The surface our binder covered was a patch of helices and loops on a DUF3368 domain-containing protein from Campylobacterota, where methionine, leucine and isoleucine side chains lay among many lysines, an arginine and a few glutamates.

Here was the target: MIVSDSTTLIILFDLNRMELLSNLFSKIIIPSSVYDEISVKKQIILPNFISIQNVNNSELLETLKLVLDLGESEAIALALELNSKLIIDEKKGRKIAMKQGLEIIGLLGIVYLNIKKGFLKKEEAKAFLEDALKHGYRINQKLIDEMLIKAP

And here was our starting minibinder, 66 residues long: DIEEIIAELLEKLAEVDPDMGIIAYLYFLDFLNDDDDDDDDDDDDEFTPSDLYRYFARIYRRRQRQ

Here is the predicted structure of the unmutated complex.
Amino acid sequence: MIVSDSTTLIILFDLNRMELLSNLFSKIIIPSSVYDEISVKKQIILPNFISIQNVNNSELLETLKLVLDLGESEAIALALELNSKLIIDEKKGRKIAMKQGLEIIGLLGIVYLNIKKGFLKKEEAKAFLEDALKHGYRINQKLIDEMLIKAP
Amino acid sequence: DIEEIIAELLEKLAEVDPDMGIIAYLYFLDFLNDDDDDDDDDDDDEFTPSDLYRYFARIYRRRQRQ
């Protein structure tokens, strides 16, 4: 079980690569604000392994909203509520999640684990990441290269 | 030097959880090579090397207890 923010989901839905998540996680939980973000352009039918759970109001959530968007704020708060790991890729949200004591993973970590577990070959991972870059998603090329070097 | 101490911690983390060791190493590289953070002075986001050390140390302790 893992909570997710929107950015990684948007990329994987757009490129039709949601199996990279189901290969690793039996259940993903998102707050409704994250569902709203991923479905802005078109209706999204969530795969069976993704479900919505609302976060409770809290002083922490209100504090997070002062510095992060609603999706990131609710994802961090929900992960803390559930004592869960968090999928998050946005720089500021990652830093805040780490300071809150959440264990996090992003797109490159997910790709790395898919290679390590045998679900994805390096060549396929490289092609996917190049496709993501062509679609305009910002991914640090230095980190892509280093991940591919380290992967089996 | 705090960066050296972090690097030593990542080696220990990789011994107990090799997959997380690689993932943590990528975050460490991102932290070291963050050449655009200095241009983002309009927020007081004070994420320090000590914060990163504490993050990795927490993961290491959790892995040792599992």

The binder's second helix ran from the target's Y112, L113 and K116, past L143 and M147, to K91 and R94. An acidic loop followed, and the third helix lay along target residues M98 to I104. Every structure and effect on binding you'll meet was computed, and none was measured.

We'll compare each variant with the running best, which at first was the starting design. Substituted residues always belong to the binder, and the partners they touch belong to the target.

## Positions 34 and 43

We began with D34→Q and D43→E. D34, on the second helix, formed a salt bridge with K91, while D43, in the loop, had no regular partner.

Predicted binding under these substitutions was preserved, and the starting design stayed. Q34 rested against K91 and hydrogen-bonded to K95, which may have made up for the missing charge. E43 remained free.

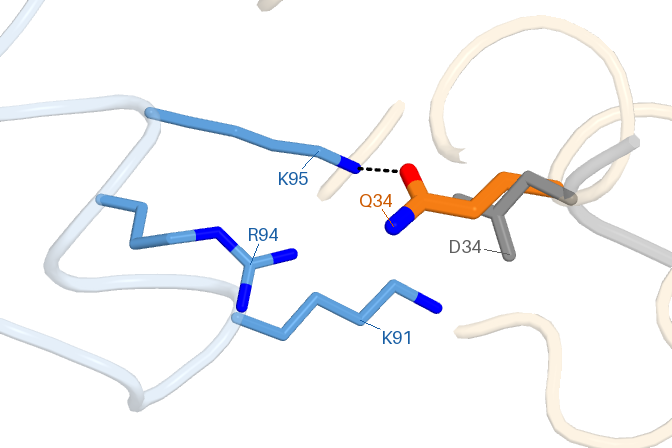
D34→Q near K91, R94 and K95, with the old side chain gray, the new one orange and the target's residues blue. These views use one predicted model apiece and draw its polar contacts as dashes; a bond that most other predictions lack is treated as absent in the text.

## Positions 30 and 47

Next came D30→P and F47→Q. D30, on the second helix, paired with R94 and touched L143. In the loop, F47 lay against K95 and M98.

Against the running best, this was predicted to be a much poorer binder. P30 only grazed L143, and Q47 kept K95 but lost M98. Proline may have distorted the helix, and glutamine is a weak stand-in for an oily ring, so either could have been responsible.

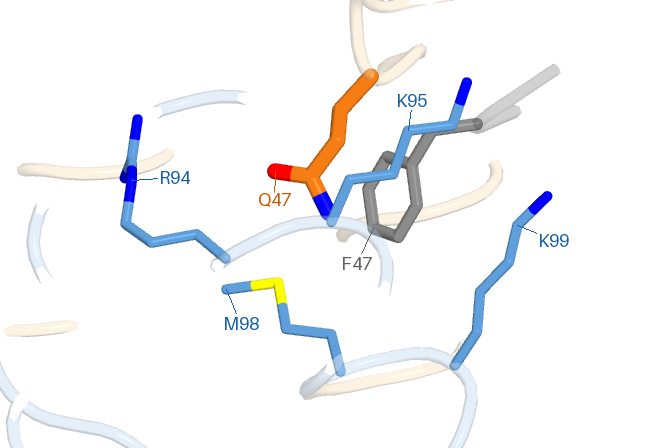
F47→Q beside the target's R94, K95, M98 and K99.

## Positions 45 and 51

Then we had D45→L and D51→G. D45 just brushed K92 from the loop, and D51, on the third helix, made a salt bridge with K99.

Now, when it came to this pair, modelled binding got far worse. L45 reached I96, but G51 let go of K99. Glycine probably cost both that attraction and some helix stability, though we can't clear the leucine.

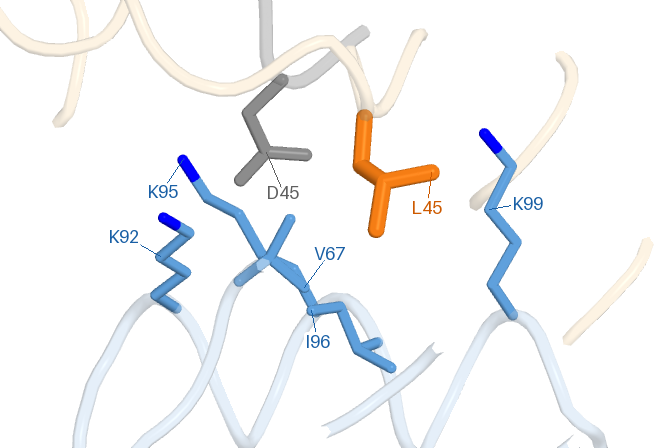
D45→L among the target's V67, K92, K95, I96 and K99.

## Positions 25 and 43

This variant combined Y25→H with D43→E. Y25 leaned on K150 from the second helix, and D43 was unengaged.

The interface was computed to bind about as before, and neither change was kept. H25 traded K150 for a hydrogen bond to E146, apparently a fair exchange.

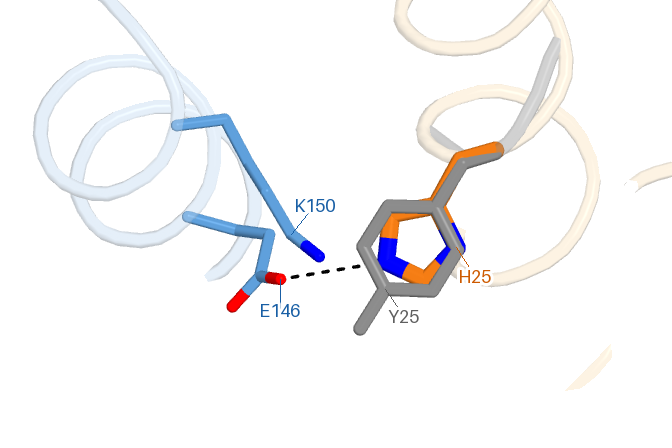
Y25→H with the target's E146 and K150.

## Positions 22 and 55

Consider I22→L with Y55→K. I22, on the second helix, touched Y112 and K150. Y55, on the third, lay against M98 and E103 and hydrogen-bonded to the backbone of I104.

These left the binder's predicted hold much looser. L22 kept the same partners, whereas K55 retained M98 but turned from E103 and I104 toward K99. That casts suspicion on losing tyrosine, whose rigid ring both covers surface and positions a hydroxyl.

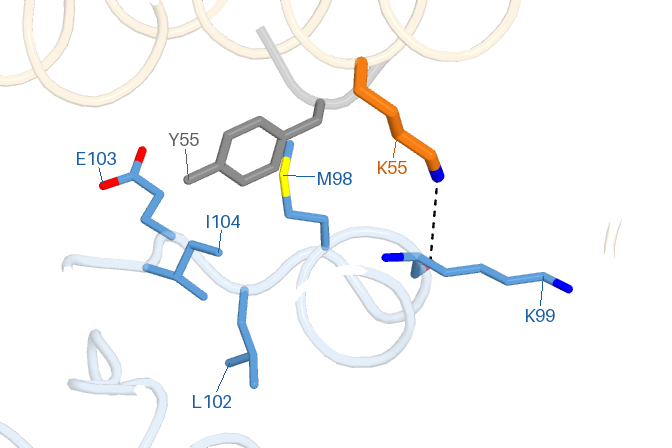
Y55→K alongside the target's M98, K99, E103 and I104.

## Positions 22 and 59

Here the substitutions were I22→M and I59→N. I22 sat against Y112 and K150, and I59, on the third helix, against E103.

Predicted target engagement was comparable to the running best, which stayed. M22 added M147 to its partners, while N59 nearly lost E103. Flexible methionine seemed to fit, although a gain and a loss might have cancelled.

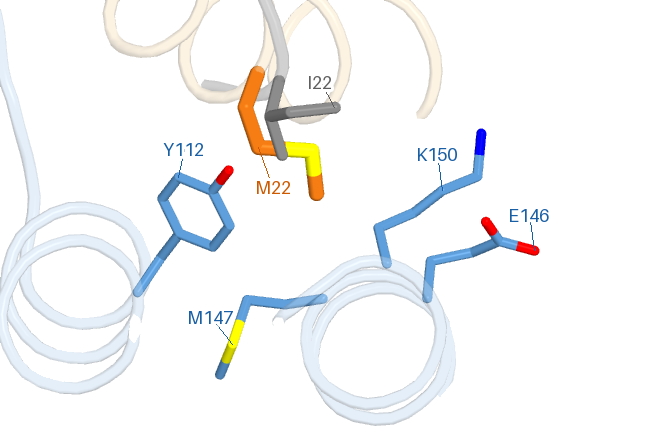
I22→M near the target's Y112, E146, M147 and K150.

## Positions 22 and 43

What about I22→W, at that same contact with Y112 and K150, together with D43→E in the free part of the loop?

Binding was predicted to be impaired. W22 kept both partners, but the binder's Y25 lost K150 and its L26 lost E146. Since D43→E had been tolerated twice, the likelier cause was tryptophan's bulk displacing the helix.

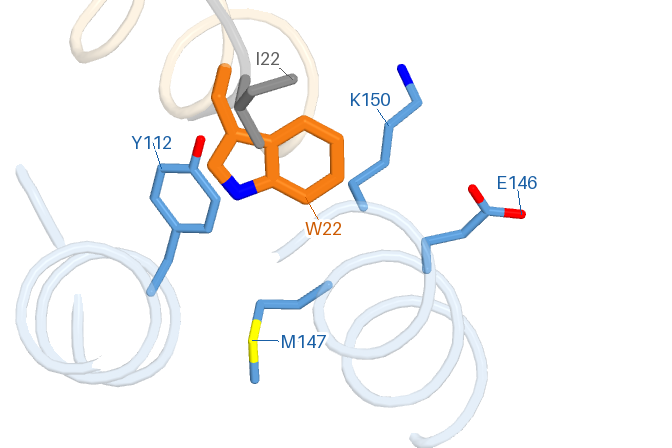
I22→W near the target's Y112, E146, M147 and K150.

## Positions 34 and 55

D34→Q returned, now with Y55→M. D34 had its salt bridge to K91, and Y55 touched M98, E103 and the I104 backbone.

The prediction was for a poorer binder than the running best. Q34 stayed against K91, and M55 met M98 and K99 but neither E103 nor I104. With D34→Q tolerated earlier, this again suggested that the site suited tyrosine's ring and hydroxyl.

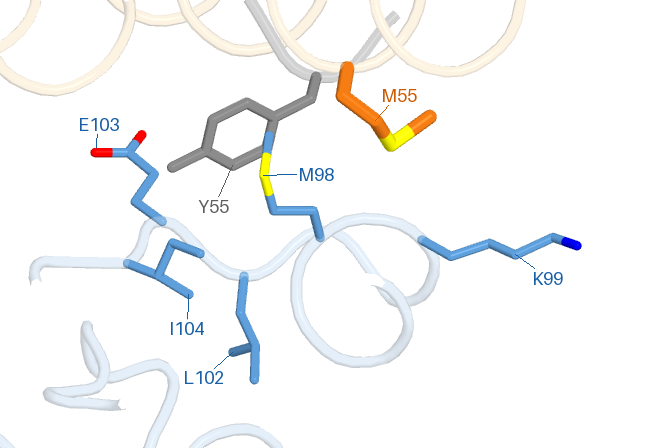
Y55→M alongside the target's M98, K99, E103 and I104.

## Positions 27 and 59

Take Y27→I and I59→K. From the second helix, Y27 touched I104 and hydrogen-bonded to the backbone of G106. I59 rested on E103.

With this pair, computed binding got worse, even though I27 touched M98 and I104 and K59 formed a salt bridge with E103. Perhaps position 27 needed a polar group, which isoleucine lacks, but the lysine's part can't be separated out.

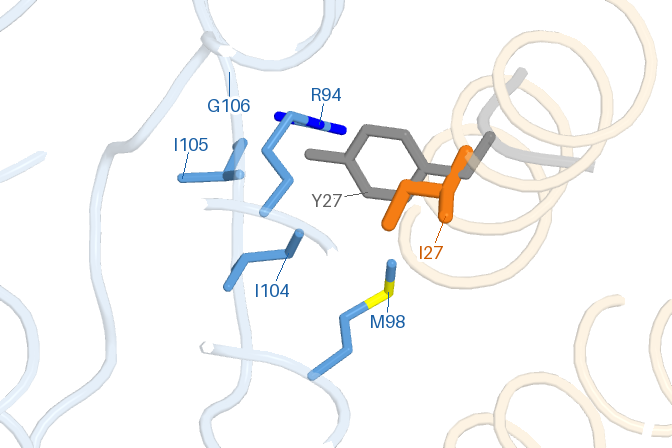
Y27→I among the target's R94, M98, I104 and G106.

## Positions 37 and 47

Both D37→Y and F47→H fell in the loop. D37 made salt bridges with K91 and K95, and F47 covered K95 and M98.

For this variant, the modelled interface bound worse. Y37 found no lasting partner, while H47 kept phenylalanine's neighbours. The cost may have come from removing an acid beside the lysines, or from setting a more polar ring against methionine.

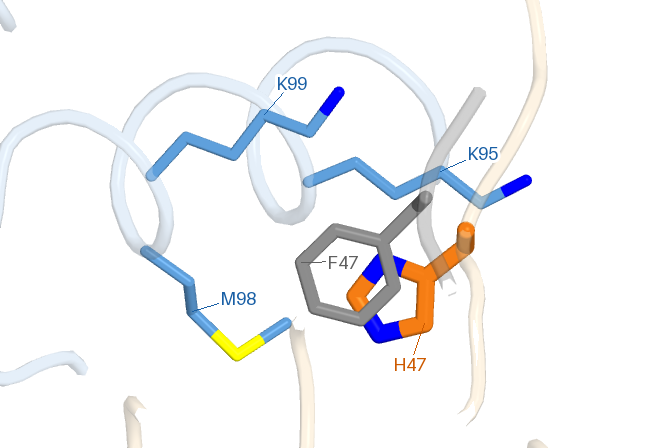
F47→H beside the target's K95, M98 and K99.

## Positions 36 and 58

Next were D36→L and R58→L. D36, at the end of the second helix, had no settled contact, and R58, on the third, lay against G101.

The expected hold was left about as it was, so neither was carried forward. L36 stayed off the target and L58 still covered G101, suggesting that this contact needed no positive charge.

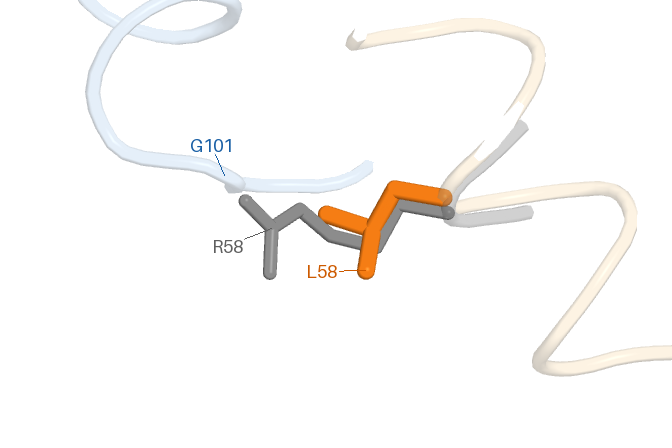
R58→L next to the target's G101.

## Positions 23 and 45

Then came I23→W and D45→E. I23, on the second helix, nestled against G109 and L113, and D45 skimmed K92.

Predicted engagement was greatly reduced. W23 touched I104, I105 and G109 but gave up L113, and E45 was unengaged. Farther off, the binder's R58 lost G101, so the large ring may have shifted the whole binder.

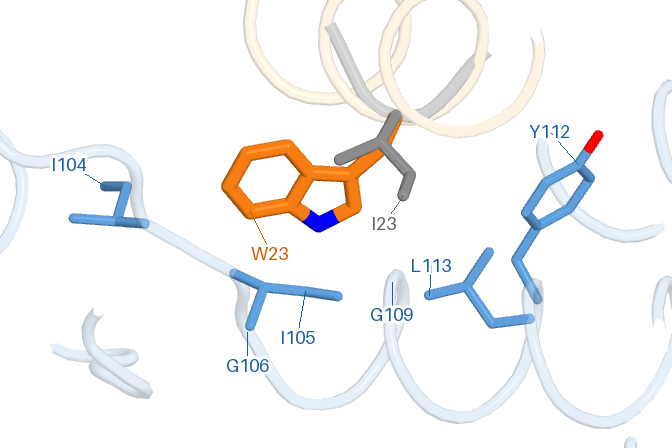
I23→W among the target's I104, I105, G109 and L113.

## Positions 29 and 58

This variant carried L29→H and R58→N. L29, on the second helix, touched L143 and E146, while R58 touched G101.

Binding under these substitutions was computed to be severely impaired. H29 kept only E146, and N58 fell away from G101. Both sites may prefer a stretch of aliphatic carbon, though we can't say which mattered more.

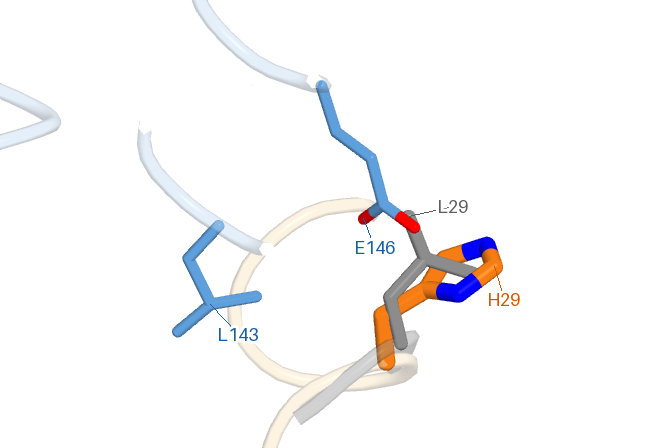
L29→H with the target's L143 and E146.

## Positions 26 and 47

Now take L26→Y and F47→G. L26 sat midway along the second helix against E146 and M147, and F47 against K95 and M98.

This was predicted to make a far poorer binder. It couldn't be placed reliably on the target, so we have no new contacts to read. Crowding by tyrosine and loss of the loop's ring are both plausible guesses.

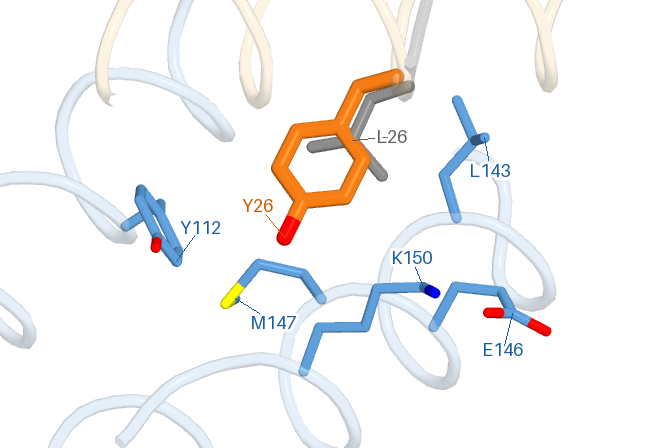
L26→Y with the target's Y112, L143, E146, M147 and K150.

## Positions 22 and 45

Here we had I22→V and D45→V. I22 lay against Y112 and K150, and D45 only grazed K92.

When it came to these two, predicted binding got better, and the variant became the running best. V22 kept both partners with a smaller side chain, and V45 settled against K99. A comfortable fit at 22 or contact with lysine's hydrocarbon stem at 45 could explain it, but neither was tried alone.

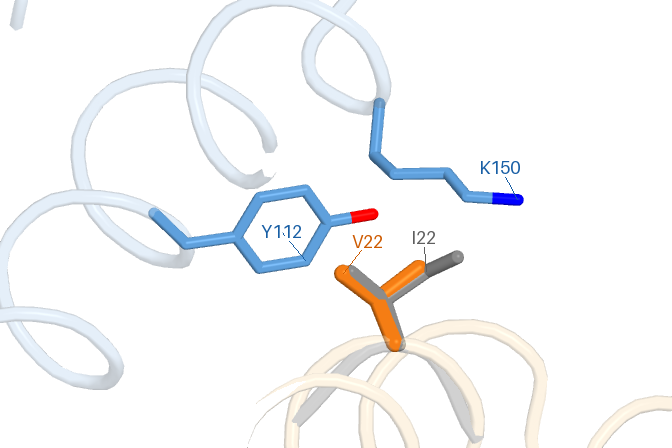
I22→V beside the target's Y112 and K150.

## Positions 29 and 33

Onto those two valines went L29→R and N33→D, both in the second helix. In this running best, L29 touched only E146, and N33 had no regular partner.

The interface was predicted to bind much the same, and the pair was dropped. R29 lay along E146 and formed a salt bridge with it, but also approached the positive K142, which D33 brushed. Arginine's long stem may have stood in for leucine while attraction and repulsion balanced.

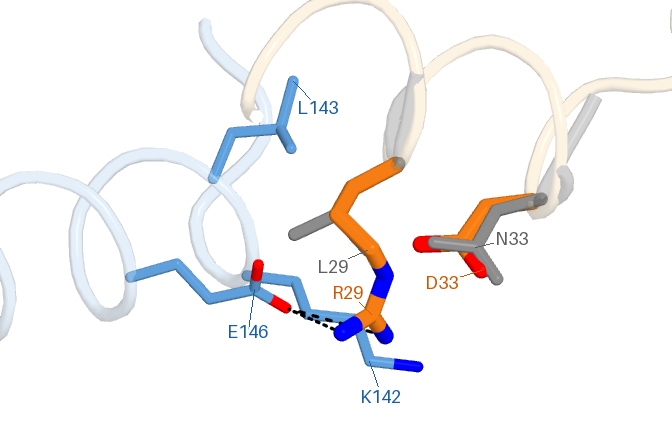
L29→R and N33→D near the target's K142, L143 and E146.

## Positions 22 and 29

Consider V22→W with L29→N. V22 touched Y112 and K150, and L29 touched E146.

These left the modelled hold far looser than the running best's. Both new residues kept those partners, but the binder's I23 lost G109 and its L26 lost E146. Such losses also occurred in tolerated variants, so the contacts explain little. Tryptophan was probably too bulky again, and short, polar asparagine may have added to the cost.

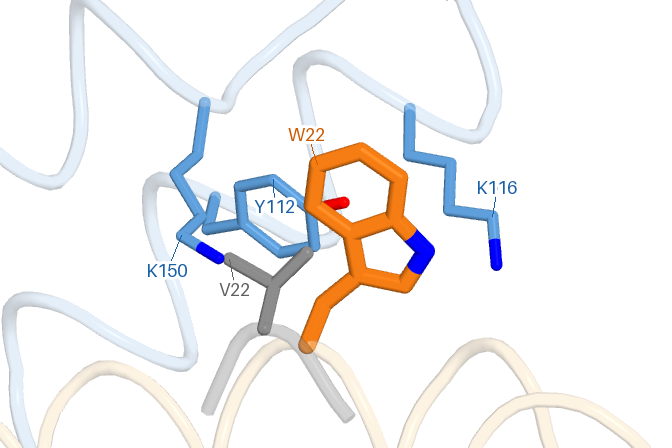
V22→W beside the target's Y112, K116 and K150.

## Positions 30 and 46

Next came D30→Q and E46→G. By now D30 touched only L143, and E46, in the loop, hydrogen-bonded to K99 through its own backbone.

Computed engagement was comparable, and the running best stood. Q30 kept L143 and hydrogen-bonded to R94. G46 scarcely reached K99, but the backbone of the binder's V45 took over that bond, perhaps cushioning the change.

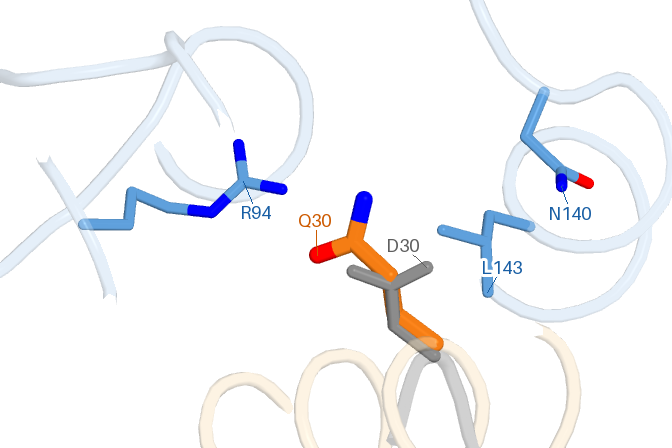
D30→Q near the target's R94, N140 and L143.

## Positions 27 and 30

Then Y27→D was combined with D30→Q. Y27 at this point lay against R94 and I104, hydrogen-bonding to R94 and the backbones of I104 and G106. D30 touched L143.

Predicted binding under this pair was improved, making it the running best. D27 exchanged tyrosine's contacts for a salt bridge with R94, while Q30 hydrogen-bonded to the same arginine and kept L143. Moving the acid one helical turn may have served R94 better. D30→Q had changed little alongside E46→G, which hints at a role for D27, but that aspartate was never tried without the glutamine.

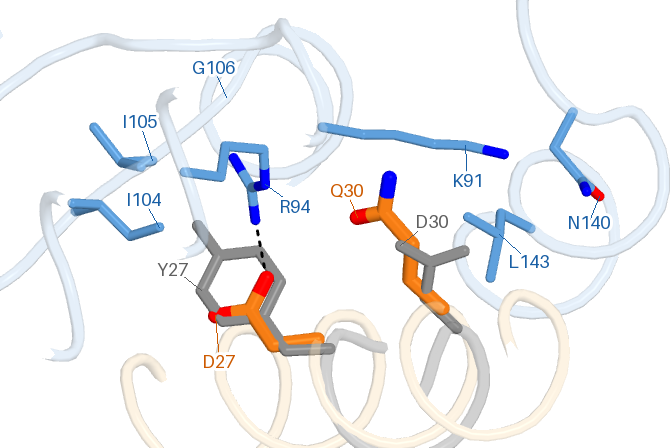
Y27→D and D30→Q among the target's K91, R94, I104, G106 and L143.

## What the predictions favored

That variant was the best overall, carrying I22→V, Y27→D, D30→Q and D45→V. It had a confidently modelled interface and was predicted to bind better than the start.

Its sequence was: DIEEIIAELLEKLAEVDPDMGVIAYLDFLQFLNDDDDDDDDDDDVEFTPSDLYRYFARIYRRRQRQ

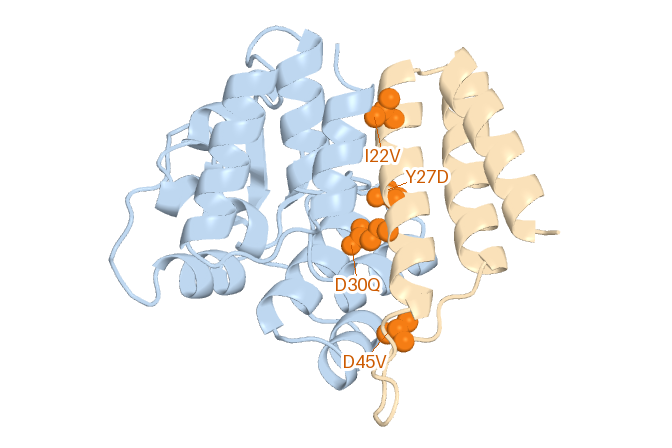
The whole final complex, with the target pale blue, the binder pale orange and the side chains that differ from the start as orange spheres.

So what did this target want? Because substitutions came in pairs, our answers are inferences. Along the binder's second helix, the predictions favored modest aliphatic side chains: valine at 22 against Y112 and K150, isoleucine at 23 against L113, and leucines at 26 and 29 against the helix bearing L143, E146 and M147, with arginine tolerated at 29. Facing the target's R94, they favored aspartate at 27 together with glutamine at 30.

In the binder's loop and third helix, they favored valine at 45, phenylalanine at 47 over M98, aspartate at 51 beside K99, and tyrosine at 55 reaching the I104 backbone. Binder positions 25, 34, 36 and 43 accepted the changes tried, and 58 accepted leucine. The binder's D19 and R62 made salt bridges with K116 and E103 respectively, but were never varied.

The things to avoid, by these predictions, were bulky aromatics at binder positions 22, 23 and 26, proline or glycine within the contacting helices, compact polar residues at 29 and 58, and replacing the rings at 47 and 55.